Student: The surface this binder covers is mostly helical, with methionines, leucines and a tryptophan among polar side chains and a few loop residues. It belongs to an RNA helicase from Anaerostipes, possibly a single domain of it, and the binder is a 66-residue minibinder.

The target sequence is: MDNEQLLNSIYQNIQMVLETIPEIRKVTTDCDFKEVLNSHEQTYQNLLSVTRQRLDAEGYTPEEINELLKNYSEWMTKLKAMTDKSTSHLSEMCITGYTMGMIQSIQKWRQYCDASKDTLLLAQQLSIQHQKSIDSLKKYL

The starting binder is: NEEEEKEIARLEQKKDNLQWRAQFIYQFFVRGGGGDNPPAVAFILLLLNAAAAVQKKIKKKKKKLQ

Co-folded model of the target and the binder:
Amino acid sequence: MDNEQLLNSIYQNIQMVLETIPEIRKVTTDCDFKEVLNSHEQTYQNLLSVTRQRLDAEGYTPEEINELLKNYSEWMTKLKAMTDKSTSHLSEMCITGYTMGMIQSIQKWRQYCDASKDTLLLAQQLSIQHQKSIDSLKKYL
Amino acid sequence: NEEEEKEIARLEQKKDNLQWRAQFIYQFFVRGGGGDNPPAVAFILLLLNAAAAVQKKIKKKKKKLQ
């Protein structure tokens, strides 16, 4: 039970990143910043694939977030209307989001501490990846 | 009884995830977006209402186990 819960929390954590990065990329005009975001997207797509393969191998059904997709156009429109689209502001937003994801990953692996060793390791890898993503954005603040 | 406890745990995780997503959307799209974002606020309220409904279901199931 802990293994399924932790693995699904990892999956949804990564999904939130992959739903958010494209929205920031659409707003920024900084080409170097866009390339960093593209690199992040590729890394998290790979992590999502690994996590999905683990869910499938265990016979777990992934929890999907399709409800959020129904409303993306509404809150995406507000993001495009933002007053401050500077790379400094956008990087601060991304760092905040990665920090929230990192905190959740740590809290969830401690809550679901009876998960398999491989799943606990994957949660730790996610937290480490969030920190790497944060570090890569610090130069834009 | 074991199956009911598994369902309660699953519902707890669903509630926690809805609340976390609401908090993420608030921090990222409302606070980070530099002001009011009525569509994001509406969606946050939708998620929090869904979490409250799940919590009521959890409370009912816990009462049946007592």

How do they meet?

Tutor: Mainly through the binder's first helix, which runs from target M1 and Q5, past M16 and M100, to W75 and M93. Every structure and effect on binding described here comes from computation, not measurement. Each design mutates the best one so far, the incumbent, and is compared with it.

Student: Binder K57, in the second helix, has no lasting contact with the target. What does K57E do?

Tutor: Computed binding drops sharply, and the binder can no longer be placed reliably. Reversing a charge in this lysine-rich stretch might affect the helix or overall electrostatics, but the contacts offer no explanation. The starting binder stays.

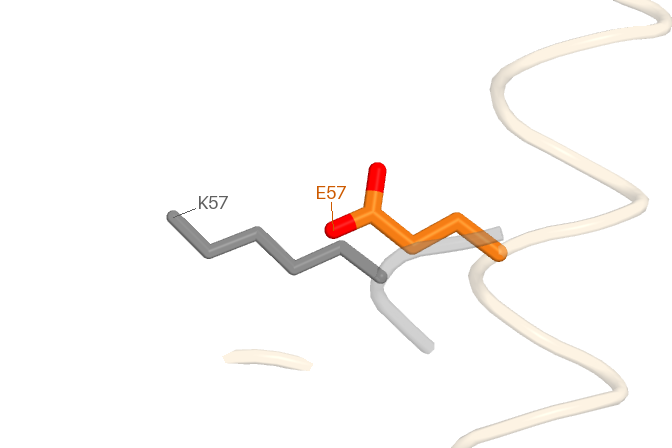
Binder mutation K57E, with the old side chain gray and the new one orange; target residues, blue in close-ups, are too distant to appear. Each close-up shows one of several predicted models, with close polar atoms joined by dashes; the description keeps to bonds found in a majority of the models.

Student: In the first helix, R21 lies against target M16, I65 and L68, and F24 against M16, G97 and M100. What about R21Q with F24Y?

Tutor: Predicted binding is stronger, making this the incumbent. Q21 touches target M16, I65 and L69 and hydrogen-bonds to the backbone of N66. Y24 keeps the old ring's partners and adds a hydrogen bond to target T20. Binder D16 loses its salt bridge to target K108. The new hydrogen bonds may outweigh that loss, though neither mutation can be credited alone.

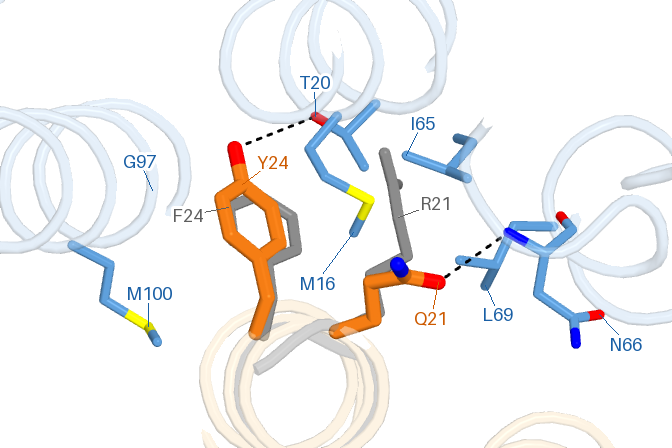
Binder mutations R21Q and F24Y with target M16, T20, I65, N66, L69, G97 and M100.

Student: Nearby, binder N17 hydrogen-bonds to target Q12, while W20 rests on target N13, M16 and Q104. How do N17Q and W20F fare together?

Tutor: Computed binding goes down, so the pair is dropped. Q17 touches target Q12 without the hydrogen bond, and F20 meets M100 and Q104 but leaves N13 and M16. The D16 salt bridge returns, apparently without compensating. Either mutation could be responsible.

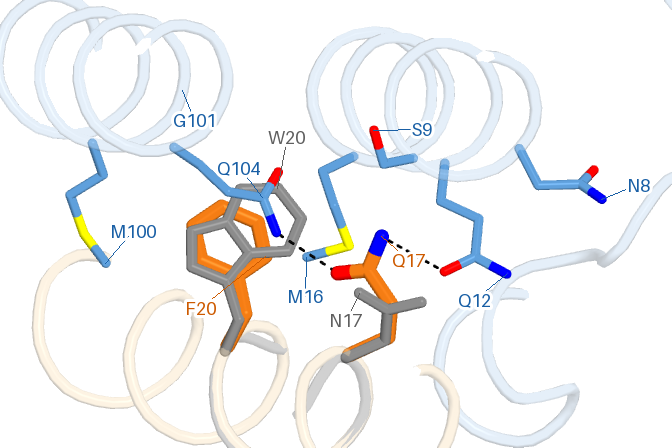
Binder mutations N17Q and W20F near target Q12, M16, M100 and Q104.

Student: F28, late in the first helix, contacts target T20, I21, I24 and M93. L47, in the second, touches target N66. What happens with F28P and L47S?

Tutor: Predicted binding is far weaker, and the incumbent stands. No dependable arrangement of the complex emerges. Proline lacks the backbone hydrogen that a helix uses for bonding, making it a plausible cause, but its effect cannot be separated from the serine's.

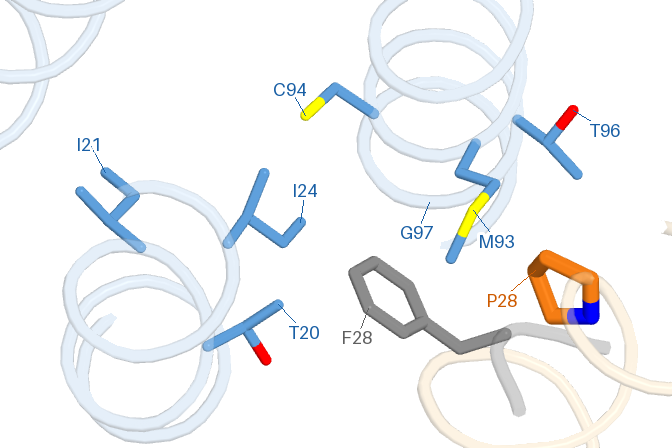
Binder mutation F28P with target residues including T20, I21, I24 and M93.

Student: In the first helix, A9 only grazes target Q5, and L18 just brushes N66. What comes of A9R plus L18M?

Tutor: Computed binding is essentially unchanged, and neither is kept. R9 reaches target M1, M18 finds no steady partner, and binder Q21 loses touch with target L69. These positions seem peripheral, although opposing effects could be cancelling.

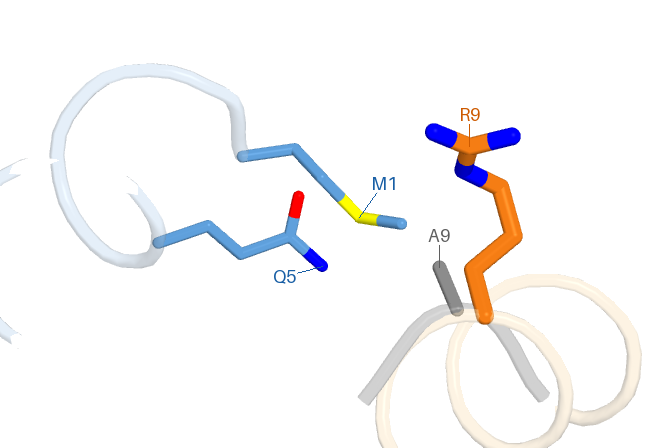
Binder mutation A9R beside target M1 and Q5.

Student: What about W20F alone, replacing the tryptophan that covers target N13, M16 and Q104?

Tutor: It weakens predicted binding, so W20 stays. F20 holds target M16 and Q104 but loses N13, while binder F43 picks up target Y72. The larger indole probably spans this partly polar patch better. This mutation may also account for the earlier decline when it was paired with N17Q.

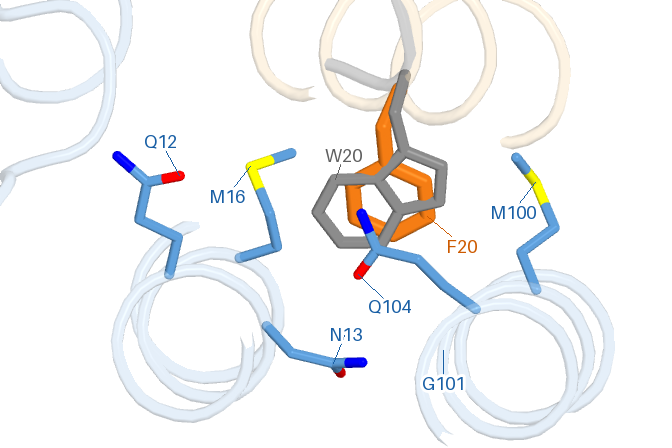
Binder mutation W20F among target Q12, N13, M16, M100, G101 and Q104.

Student: And F28S, where the binder's ring meets target T20, I21, I24 and M93?

Tutor: Computed binding falls, and the incumbent remains. The binder shifts on the target, and S28 keeps only M93 of those partners, adding a backbone hydrogen bond to H89. Salt bridges form to target E4 and K108, but packing against Q5, Q12 and N13 is lost. A small polar side chain probably suits this largely hydrophobic patch poorly.

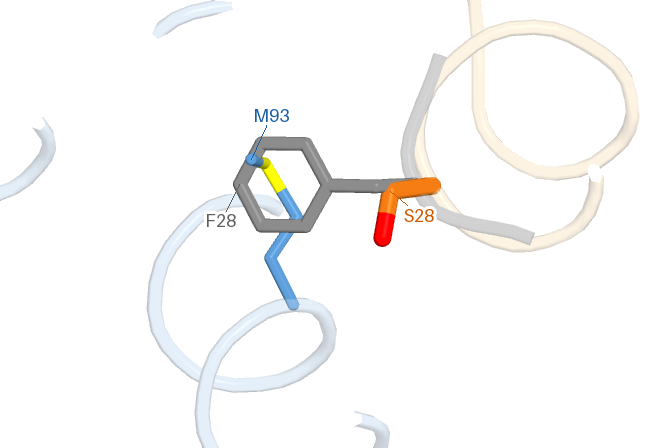
Binder mutation F28S next to target M93.

Student: Binder Q21 sits against target M16, I65 and L69 and bonds to the N66 backbone. How does Q21F do?

Tutor: Predicted binding is weaker, so glutamine is retained. F21 contacts target Q12, M16, I65 and L68, but its ring cannot make that hydrogen bond, and binder L47 also loses N66. This suggests that a polar link to the target's loop is worth more here than hydrophobic bulk.

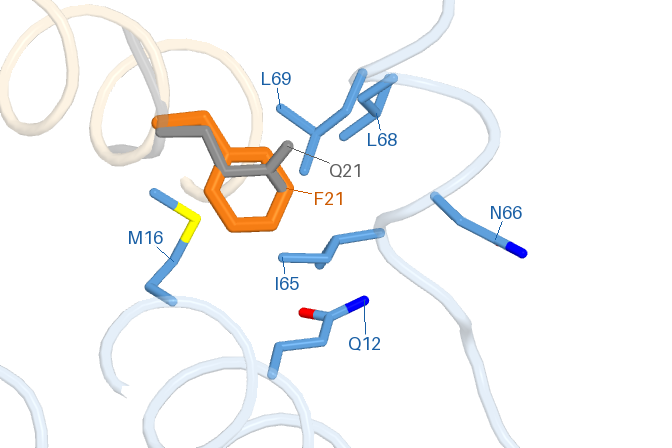
Binder mutation Q21F with target Q12, M16, I65, N66, L68 and L69.

Student: Suppose W20S comes with F28L, changing the binder's ring over target N13, M16 and Q104 and its ring by T20, I21, I24 and M93?

Tutor: There is a large fall in computed binding, and the design is set aside. Its placement is too uncertain to assign contacts. Since even phenylalanine falls short at position 20, serine there is a reasonable suspect, but the leucine's share is unknown.

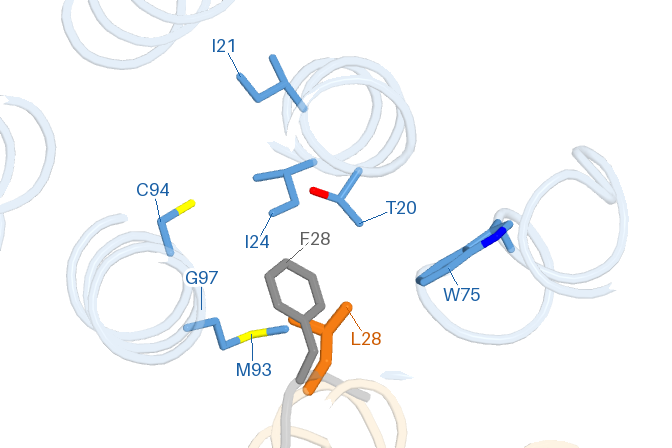
Binder mutation F28L near target T20, I21, I24, W75 and M93.

Student: Q13, in the first helix, touches target Q5 and hydrogen-bonds to its backbone. F43, in the second, leans on target L68 and W75. What follows from Q13F with F43G?

Tutor: Computed binding goes up, and both mutations carry forward. F13 lies across target Q5, N8, S9, E63 and Y112, while G43 makes no persistent contact. Binder A9 gains a backbone hydrogen bond to target Q5, and Q21 a hydrogen bond to target Q12. A ring can nestle against tyrosine and the carbon portions of polar residues, which may repay the loss at 43, though the two changes are not separated.

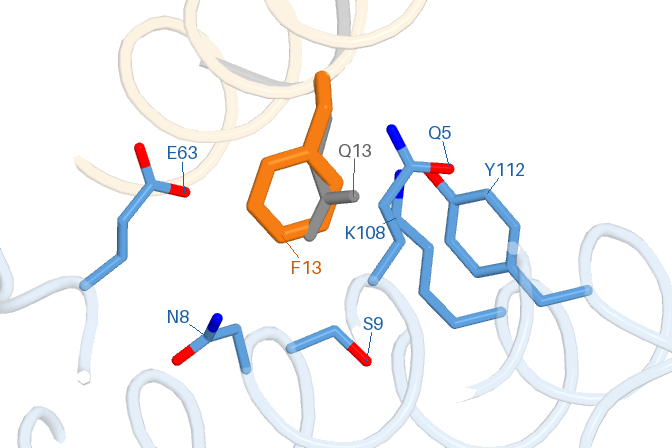
Binder mutation Q13F among target Q5, N8, S9, E63, K108 and Y112.

Student: I25, in the binder's first helix, fits against target M16, L69 and W75. What does I25A give?

Tutor: Weaker predicted binding, so isoleucine stays. A25 only skims target L69, and binder Q21 loses both its bond to Q12 and its contact with M16. Alanine seems too short to fill this hydrophobic space and support the neighboring contacts.

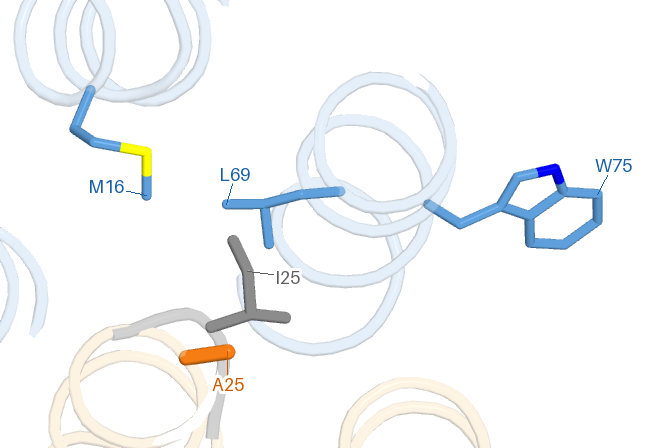
Binder mutation I25A with target M16, L69 and W75.

Student: Binder F13 has target Q5, N8, S9, E63 and Y112 around it. What is the effect of F13R?

Tutor: Computed binding goes down steeply, and F13 is kept. Arginine retains only target Q5 and forms no salt bridge with E63. The hydrogen bonds from binder A9 to Q5 and from Q21 to Q12 also vanish. The ring likely seats this part of the helix in a way that a flexible, charged chain does not.

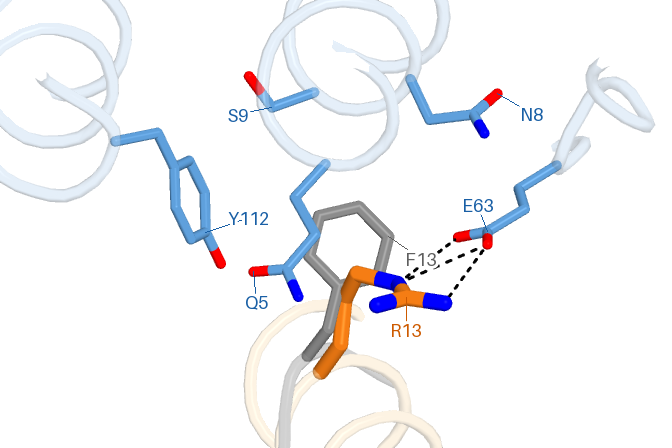
Binder mutation F13R with target Q5, N8, S9, E63 and Y112.

Student: In the incumbent, F28 touches target T20, I24 and M93. How does F28V compare?

Tutor: Predicted binding is stronger, and this design takes over. V28 contacts target M93 and T96, its neighbor F29 gains target I24 and M93, and binder K6 reaches target M1. Valine may leave room for F29 while keeping the position hydrophobic, as serine did not on an earlier incumbent.

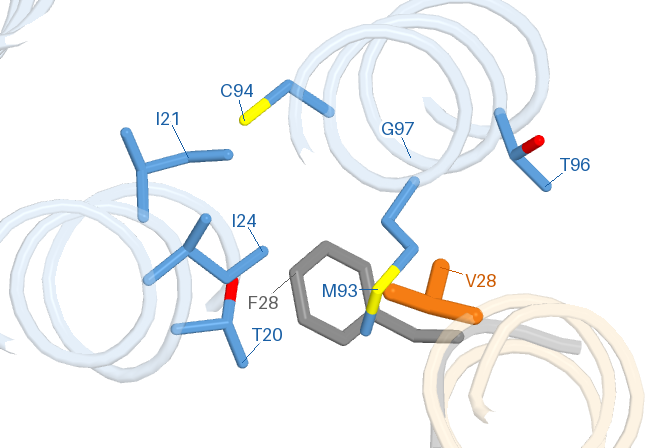
Binder mutation F28V near target T20, I24, M93 and T96.

Student: Binder N17 still touches target Q12 and hydrogen-bonds to it. What does N17Q do by itself?

Tutor: It raises computed binding and joins the incumbent. Q17 keeps the bond to target Q12 and adds one to Q104, and binder D16 regains its salt bridge with K108. The extra methylene probably supplies the reach. Alongside W20F, on an earlier incumbent, Q17 made neither hydrogen bond, so a losing pair can conceal a mutation that helps in another setting.

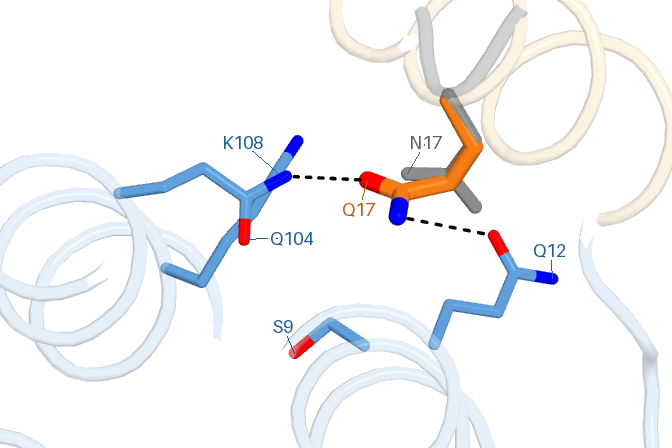
Binder mutation N17Q with target S9, Q12, Q104 and K108.

Student: G32, at the end of the binder's first helix, makes a backbone hydrogen bond to target H89. What about G32A?

Tutor: Predicted binding holds about level, so glycine remains. A32 preserves that bond and adds contact with target M93, apparently too little to matter.

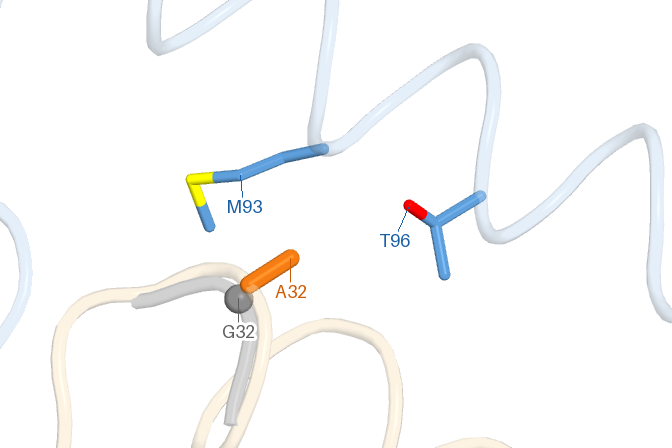
Binder mutation G32A beside target M93 and T96.

Student: Binder F13 covers target Q5, N8, S9, E63 and Y112, and V28 meets M93 and T96. Where do F13G and V28P lead?

Tutor: To much weaker predicted binding, with no trustworthy placement of the binder, and neither is adopted. Glycine removes the ring, and both glycine and proline tend to destabilize helices, so either mutation or both may be to blame.

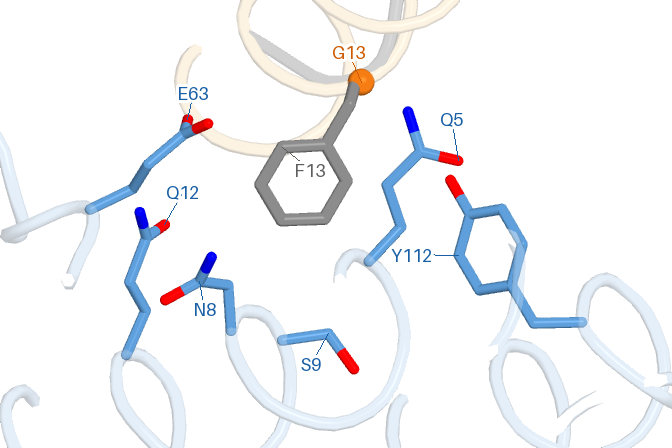
Binder mutation F13G with target Q5, N8, S9, Q12, E63 and Y112.

Student: Which design comes out best overall?

Tutor: The one carrying Q13F, N17Q, R21Q, F24Y, F28V and F43G. Its predicted binding is far stronger than the starting binder's, and its interface is modelled with confidence.

Its sequence is: NEEEEKEIARLEFKKDQLQWQAQYIYQVFVRGGGGDNPPAVAGILLLLNAAAAVQKKIKKKKKKLQ

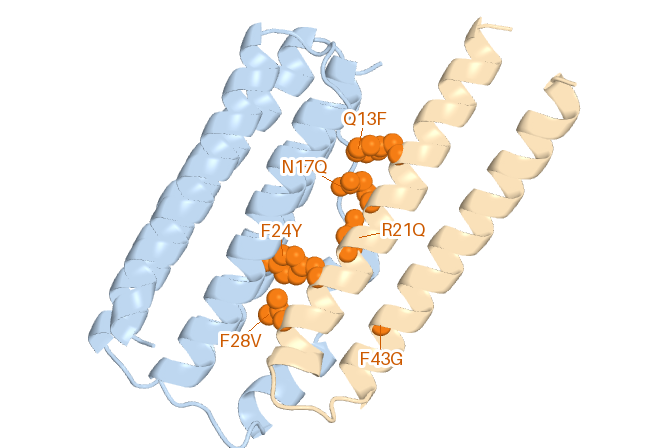
The whole final complex, with the target pale blue, the binder pale orange and the side chains that differ from the start as orange spheres.

Student: So what does this target want from a binder?

Tutor: The predictions favor an unbroken helix that combines hydrophobic packing with well-placed amides. On the binder, that means phenylalanine at 13 against target Q5 and Y112, tryptophan at 20 over N13, M16 and Q104, and a substantial hydrophobic residue such as isoleucine at 25 against M16, L69 and W75. Glutamine at 17 links target Q12 and Q104, while glutamine at 21 links Q12 and the N66 backbone. At 28, compact, nonpolar valine is favored, with binder F29 beside it reaching target T20, W75, L79 and M93.

Tyrosine at 24 fits over target M16, T20, G97 and M100, though its hydrogen bond to T20 is absent from the final model. Like glycine at 43, it is never assessed alone.

The predictions argue against shrinking binder positions 20 or 25, and against arginine at 13, phenylalanine at 21 and serine at 28. They also disfavor both designs with proline at 28 and, for reasons the contacts do not reveal, glutamate at 57.